User: The target is an HxlR family transcriptional regulator: MAGTAGESCPISPVIDLLFGRWTADVLWVLDQDGGRVRFGELQRRLPAITPKVLSHTLRQLERNGLVGRTHHPGVPPRVEYATTPLAGTLVPVFDALSDWTRAHLGEVLSAQARYDADESASAAASAHPLPKPSGGPPSGVPVSE

The starting minibinder is: SAKEKIEELMEEAEEVQKYMNKFEKKIQKEVDERLEEEDDLDEEELDEFIDELFEPGLIEYTLYKLLYMKIMRELPKAIKELLEQ

Expert: All structures and outcomes here are computed predictions, not laboratory measurements.

User: Binder Glu12 forms a salt bridge with target Arg102, and Leu63 touches target Phe19 and Leu97. Met69 lies against target Ala24, Asp25 and Trp28, which Met72 grazes. Does binding get worse or better with Glu12Gly, Leu63Met, Met69Tyr and Met72Lys?

Expert: Worse, most likely, so the start remains the parent, the design that further edits build on. Tyr69 hydrogen-bonds to target Asp25 and Lys72 meets target Trp28, but Gly12 loses the salt bridge and Met63 trades target Phe19 for Trp100. The losses may outweigh the gains.

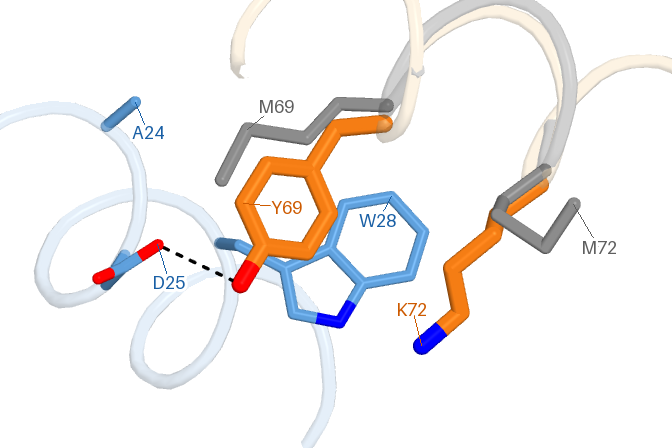
Met69Tyr and Met72Lys are shown with target Ala24, Asp25 and Trp28, with old side chains gray, new ones orange and target residues blue. The close-ups each come from a single predicted structure, whose polar contacts are dashed; only those that persist from model to model count as bonds in the text.

User: Rate Glu15Gln, Phe54Tyr and Ile59Tyr. Glu15 has no stable contact, Phe54 touches target Arg21, and Ile59 touches target Phe19.

Expert: Neutral, most likely, and the parent stays. The binder shifts, but both tyrosines keep the old partners, suggesting that these sites can accommodate them.

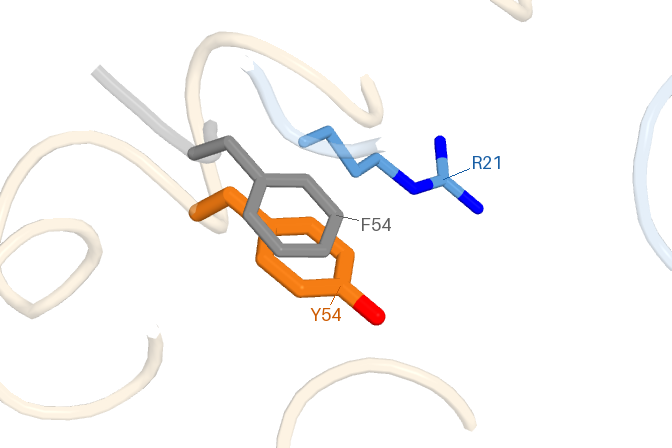
Phe54Tyr is shown beside target Arg21.

User: Is Glu12Leu with Leu66Val and Ile71Val a downgrade? Glu12 pairs with target Arg102, which Ile71 brushes, while Leu66 rests on target Phe94 and Leu97.

Expert: Yes, a large predicted downgrade. The binder cannot be placed reliably, so its contacts are unknown. Shorter valine may underfill the hydrophobic patch, and Leu12 cannot form a salt bridge.

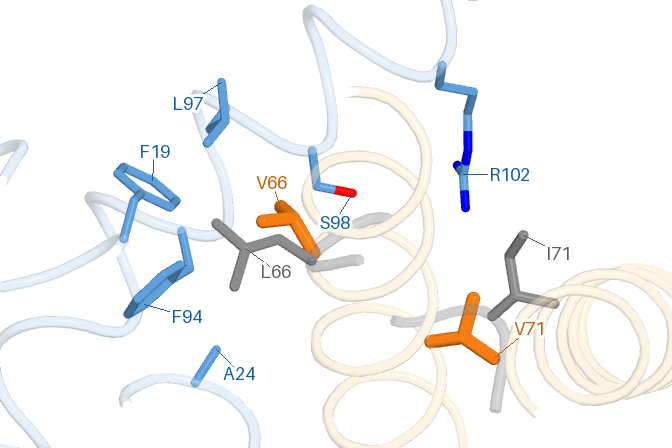
Leu66Val and Ile71Val are shown with target Phe94, Leu97 and Arg102.

User: Do Glu12Asp, Glu44Trp, Leu58Met and Leu63Trp make binding worse or better? The glutamates pair with target Arg102 and Lys52, respectively. Both leucines touch target Phe19, with Leu58 also on target Arg21 and Leu63 on target Leu97.

Expert: Far worse, most likely. No dependable binding arrangement emerges. Tryptophan may be too bulky at position 63, though any of these edits could contribute.

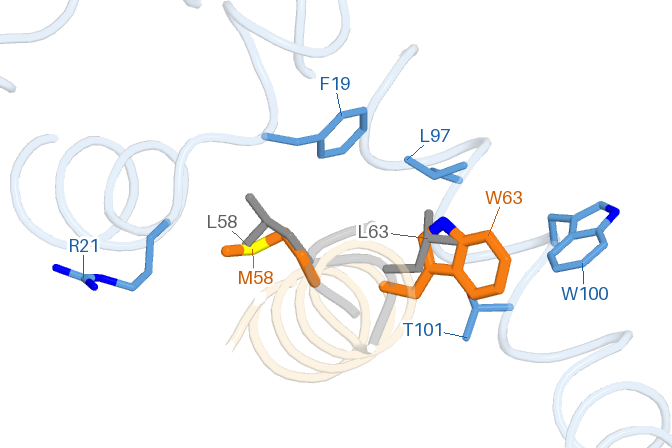
Leu63Trp and Leu58Met are shown with target Phe19, Arg21 and Leu97.

User: How would you rate Glu15Gln, Leu35Lys and Glu60Leu? Of the old residues, only Glu60 has a steady contact, a hydrogen bond to target Gln112.

Expert: Beneficial, most likely, and this design becomes the parent. Leu60, on the binder's third helix, settles against target Val108. Replacing a charge with a nonpolar side chain beside valine plausibly helps, although the other edits, still without contacts, could act indirectly.

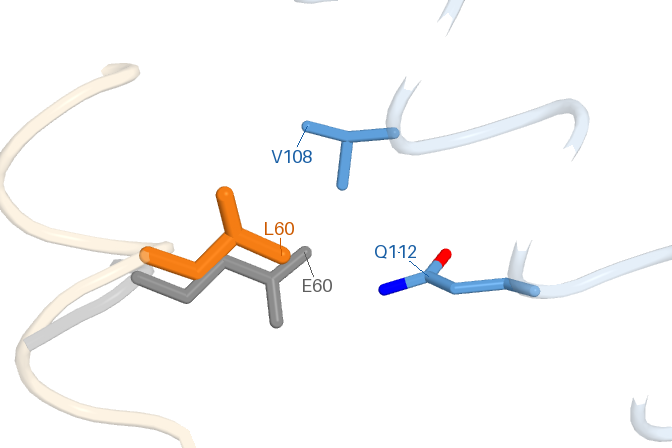
Glu60Leu is shown with target Val108 and Gln112.

User: Should Phe54Asn, Leu63Phe, Tyr64Arg and Arg73Gln count as a downgrade? Phe54 touches target Arg21, Leu63 target Phe19, Leu97 and Thr101, and Tyr64 target Leu105. Arg73 lies on target Trp28 and pairs with target Asp31.

Expert: Yes, a steep one in the predictions. The binder's placement becomes uncertain. Exchanging aromatic rings for polar groups, enlarging residue 63 and removing the charge at 73 may each disturb the fit.

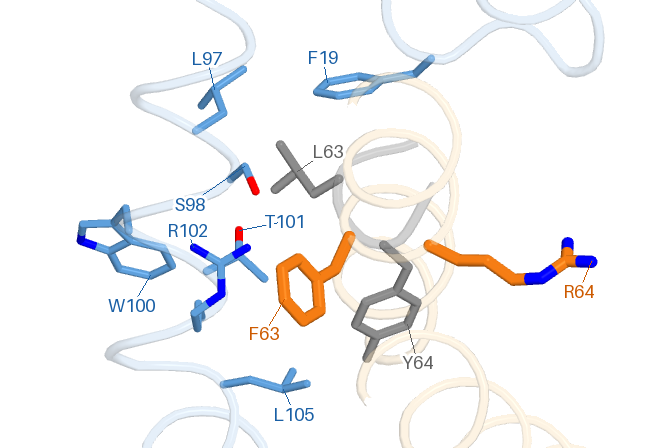
Leu63Phe and Tyr64Arg are shown with target Phe19, Leu97, Thr101 and Leu105.

User: Glu43 and Glu44 skim target Thr50 and Lys52, and Leu67 sits against target Thr101 and Arg102. Is binding worse or better with Glu43Ala, Glu44Ala and Leu67Ile?

Expert: It is expected to be far worse. The alanines make no lasting contact, while Ile67 keeps both partners and adds target Ser98. These contacts do not explain the drop, though the binder moves, perhaps because isoleucine branches closer to the backbone.

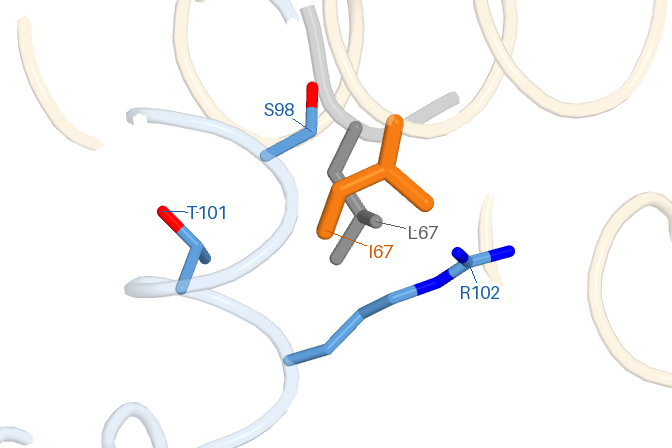
Leu67Ile is shown with target Ser98, Thr101 and Arg102.

User: Rate Tyr19Asn, Glu44Ile, Leu60Met and Glu74Asn. Binder Tyr19 touches target Leu109, Glu44 grazes target Lys52, Leu60 meets target Val108, and Glu74 pairs with target Arg102.

Expert: Harmful, most likely. Ile44 and Met60 keep similar contacts, but Asn19 only brushes target Leu105, Asn74 loses the salt bridge, and binder Leu63 leaves target Phe19. Reduced packing and charge pairing are plausible causes.

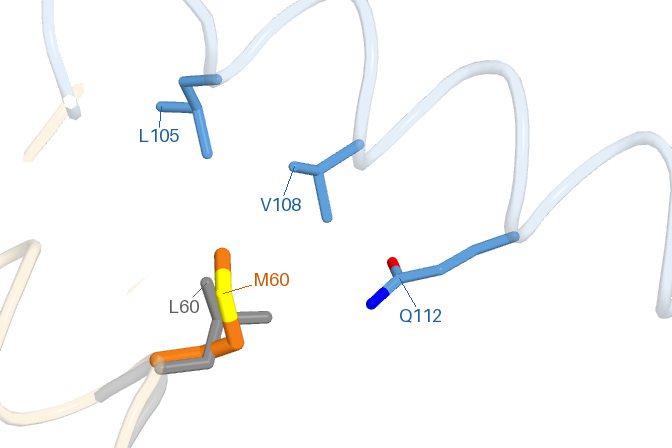
Leu60Met is shown with target Leu105, Val108 and Gln112.

User: Is the design with Lys5Arg, Tyr19Leu, Asp42Ser and Phe54Tyr a downgrade? Lys5 and Asp42 lack stable contacts, Tyr19 touches target Leu109, and Phe54 touches target Arg21.

Expert: No, a predicted upgrade, and these edits all enter the parent. Leu19, on the first helix, reaches both target Leu105 and Leu109, and Tyr54 adds a hydrogen bond to target Arg21. Binder Arg73 also pairs with target Asp95. Together these may outweigh placing Arg5 near the likewise positive target Arg102. Phe54Tyr appeared in the earlier neutral design too, so its own share is unclear.

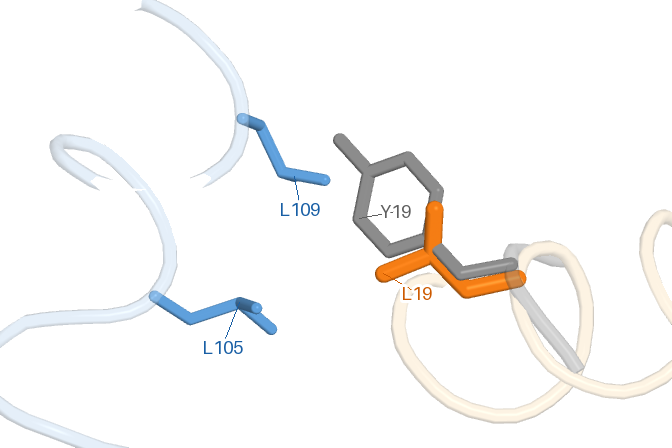
Tyr19Leu is shown with target Leu105 and Leu109.

User: Binder Leu19 now rests on that leucine pair, Ile59 touches target Phe19, and Ile71 grazes target Arg102. Do Leu19Asp, Ile59Val and Ile71Glu make binding worse or better?

Expert: Much worse, most likely. The binder shifts, Asp19 loses contact, and Val59 scarcely reaches target Phe19. Glu71 gains a salt bridge with target Arg102, which apparently cannot make up for the lost hydrophobic packing.

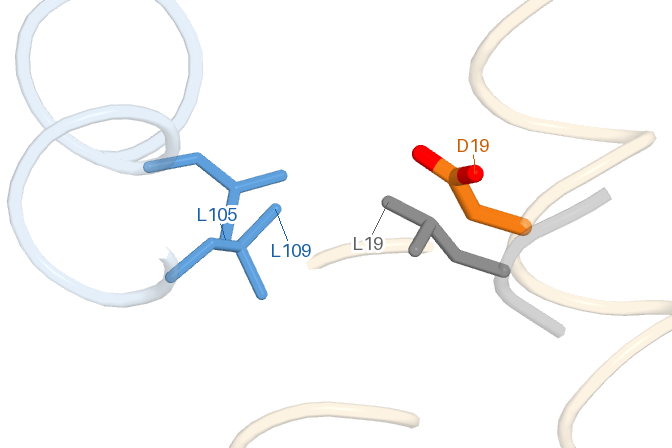
Leu19Asp is shown with target Leu105 and Leu109.

User: Rate Leu9Met, Asp47Asn, Lys65Arg and Leu67Ala. Leu9 skims target Arg102, and Asp47 target Lys52 and Val53. Lys65 pairs with target Asp25 and hydrogen-bonds to the backbone of target Arg21. Leu67 touches target Thr101 and Arg102.

Expert: Very harmful, by the predictions. Arg65 keeps the salt bridge but loses the backbone bond, Ala67 retains only target Thr101, and binder Lys70 loses its pairing with target Asp95. Met9 and Asn47 stay peripheral. Alanine probably leaves a gap, and arginine may fit less neatly than lysine.

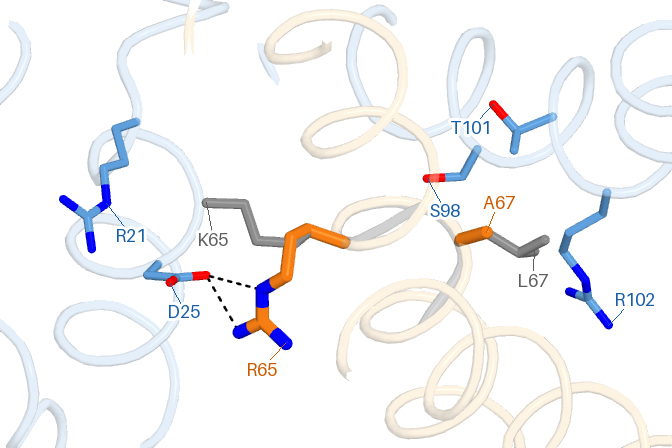
Leu67Ala and Lys65Arg are shown with target Arg21, Asp25, Thr101 and Arg102.

User: Are Leu9Ile, Leu19Thr, Asp47Val and Arg73Asn a downgrade? Leu9 and Asp47 make glancing contacts, and Leu19 covers target Leu105 and Leu109. Arg73 lies on target Trp28 and pairs with target Asp95.

Expert: Yes, most likely a large one. Ile9, Thr19 and Val47 hold no steady contacts. Asn73 hydrogen-bonds to target Trp28 and Gln32, but probably cannot replace arginine, whose long chain provides both packing and charge.

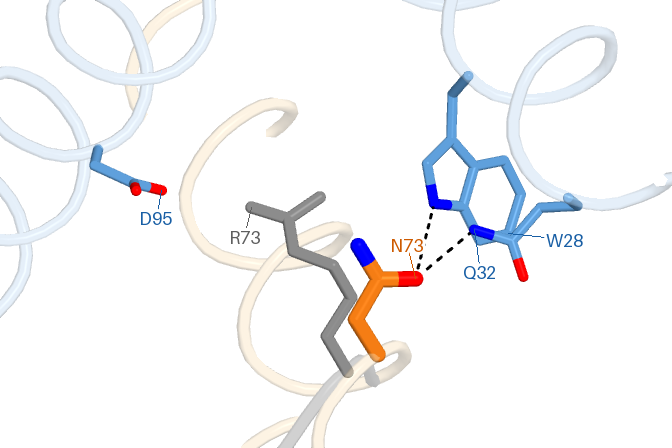
Arg73Asn is shown with target Trp28, Gln32 and Asp95.

User: Does binding get worse or better with Leu9Ile, Leu66Tyr and Glu74Arg? Leu9 brushes target Arg102, Glu74 pairs with it, and Leu66 touches target Phe94 and Leu97.

Expert: Far worse, the predictions say. Tyr66 trades target Leu97 for Ala24 and hydrogen-bonds to the backbone of target Leu18. Ile9 and Arg74 lack stable contacts, and binder Lys70 parts from target Asp95. Tyrosine may suit the leucine's site poorly, while Arg74 may be repelled by target Arg102.

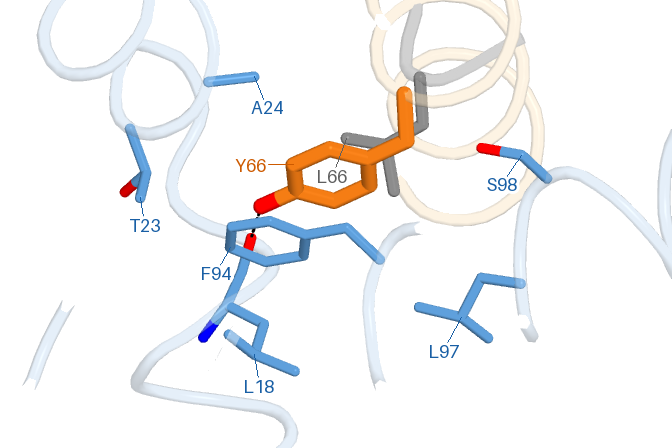
Leu66Tyr is shown with target Leu18, Ala24, Phe94 and Leu97.

User: How do you rate Glu12Tyr, Leu60Gln and Leu63Gly? Glu12 pairs with target Arg102, Leu60 now only grazes target Leu105 and Gln112, and Leu63 touches target Leu97 and Thr101.

Expert: Strongly harmful, most likely. Gln60 hydrogen-bonds to target Gln112, but Tyr12 meets target Arg102 without a salt bridge, and Gly63 hardly reaches its neighbors. Binder Lys70 again loses target Asp95. Glycine may both leave a cavity and loosen the helix.

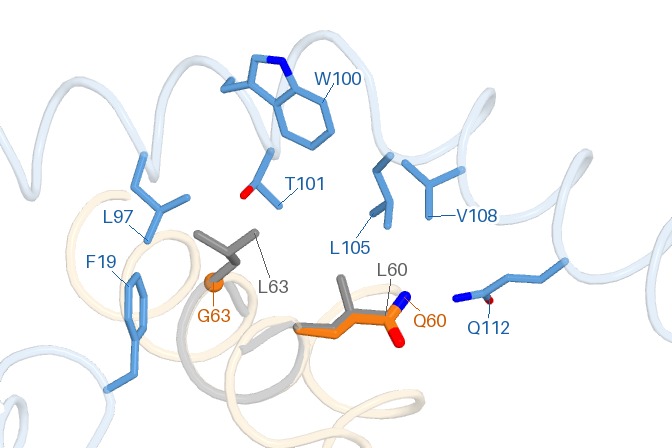
Leu63Gly and Leu60Gln are shown with target Leu97, Thr101 and Gln112.

User: Would Leu19Tyr, Lys22Gln, Met69Ala and Glu74Leu be a downgrade? Leu19 touches target Leu105 and Leu109, Lys22 has no regular partner, Met69 touches target Ala24 and Trp28, and Glu74 pairs with target Arg102.

Expert: Yes, a large downgrade is expected. Tyr19 keeps both leucines and Gln22 stays free. The likelier causes are Ala69 losing target Ala24 and the broken salt bridges from binder position 74 to target Arg102 and from Lys70 to target Asp95.

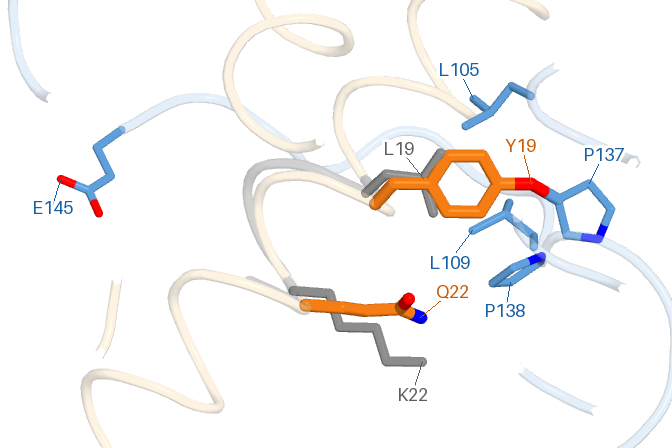
Leu19Tyr and Lys22Gln are shown with target residues including Leu105 and Leu109.

User: Is binding worse or better with Met20Ile, Arg34Lys, Glu55Arg and Tyr64Arg? Only Tyr64 has a steady contact, with target Leu105.

Expert: Far worse, most likely, with no trustworthy placement of the binder. Both designs containing Tyr64Arg behave this way, hinting that a charge suits this nonpolar site poorly, though neither isolates the edit.

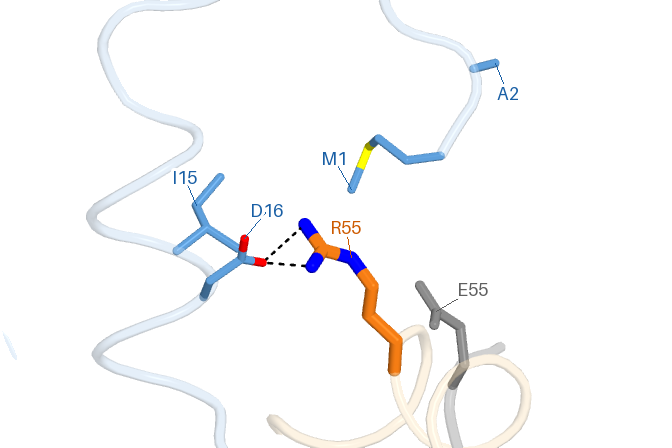
Glu55Arg is shown with target Met1, Ala2, Ile15 and Asp16.

User: Rate Tyr54His, Leu63Phe and Lys65Tyr. Tyr54 and Lys65 hydrogen-bond to target Arg21, Lys65 also pairs with target Asp25, and Leu63 touches target Leu97 and Thr101.

Expert: Very harmful, most likely. Phe63 adds target Phe19 and Trp100, and Tyr65 lies against target Ala24, Asp25 and Trp28. However, the binder shifts, His54 loses contact, and the polar bonds at 65 disappear. Extra aromatic bulk seems a poor substitute for those bonds.

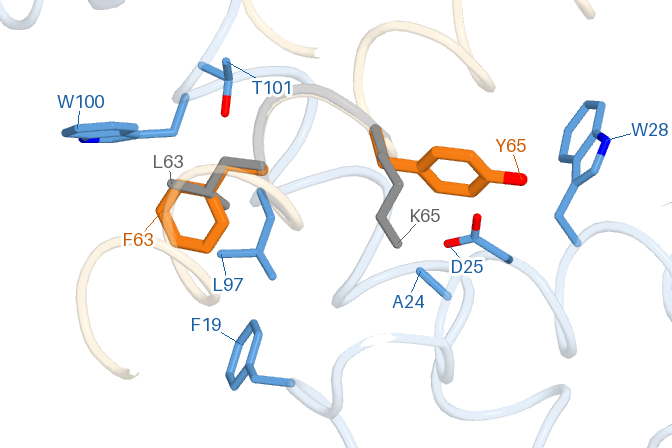
Leu63Phe and Lys65Tyr are shown with target Phe19, Asp25, Trp28, Leu97 and Trp100.

User: Which design is best overall, and what does this target want from a binder?

Expert: The best carries Glu15Gln, Leu35Lys and Glu60Leu, plus Lys5Arg, Tyr19Leu, Asp42Ser and Phe54Tyr. It is predicted to bind far better than the start, with a confidently modelled interface.

Its sequence is: SAKERIEELMEEAEQVQKLMNKFEKKIQKEVDERKEEEDDLSEEELDEFIDELYEPGLILYTLYKLLYMKIMRELPKAIKELLEQ

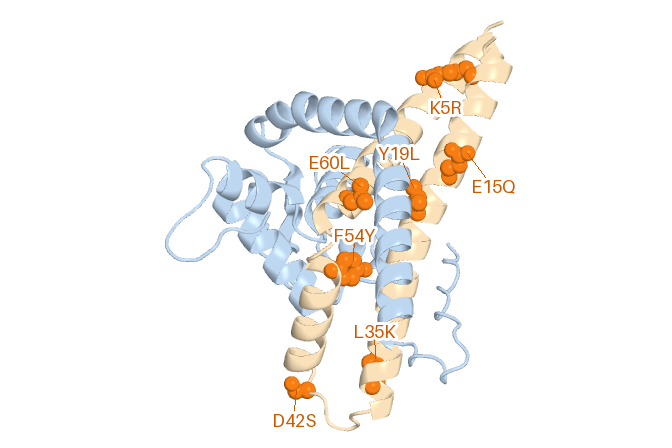
The whole final complex is shown with the target pale blue, the binder pale orange and side chains that differ from the start as orange spheres.

The predictions favor a hydrophobic face on the binder's third helix: Ile59 against target Phe19, Leu63, Leu66 and Leu67 along target Phe94, Leu97 and Thr101, Tyr64 against target Leu105, and Met69 against target Ala24 and Trp28. At the edges, they favor leucine at binder positions 19 and 60, and a Tyr54 that can hydrogen-bond to target Arg21.

Around that face, they favor complementary charges: binder Glu12 and Glu74 for target Arg102, Lys65 for target Asp25, Lys70 for target Asp95 and Asp99, and Arg73 for target Asp95.

Because the edits come in groups, each preference is an inference. Still, the predictions argue against resizing or reshaping the central leucines, putting small polar residues at 19 or arginine at 64, and giving up those salt bridges, even when new contacts appear in exchange.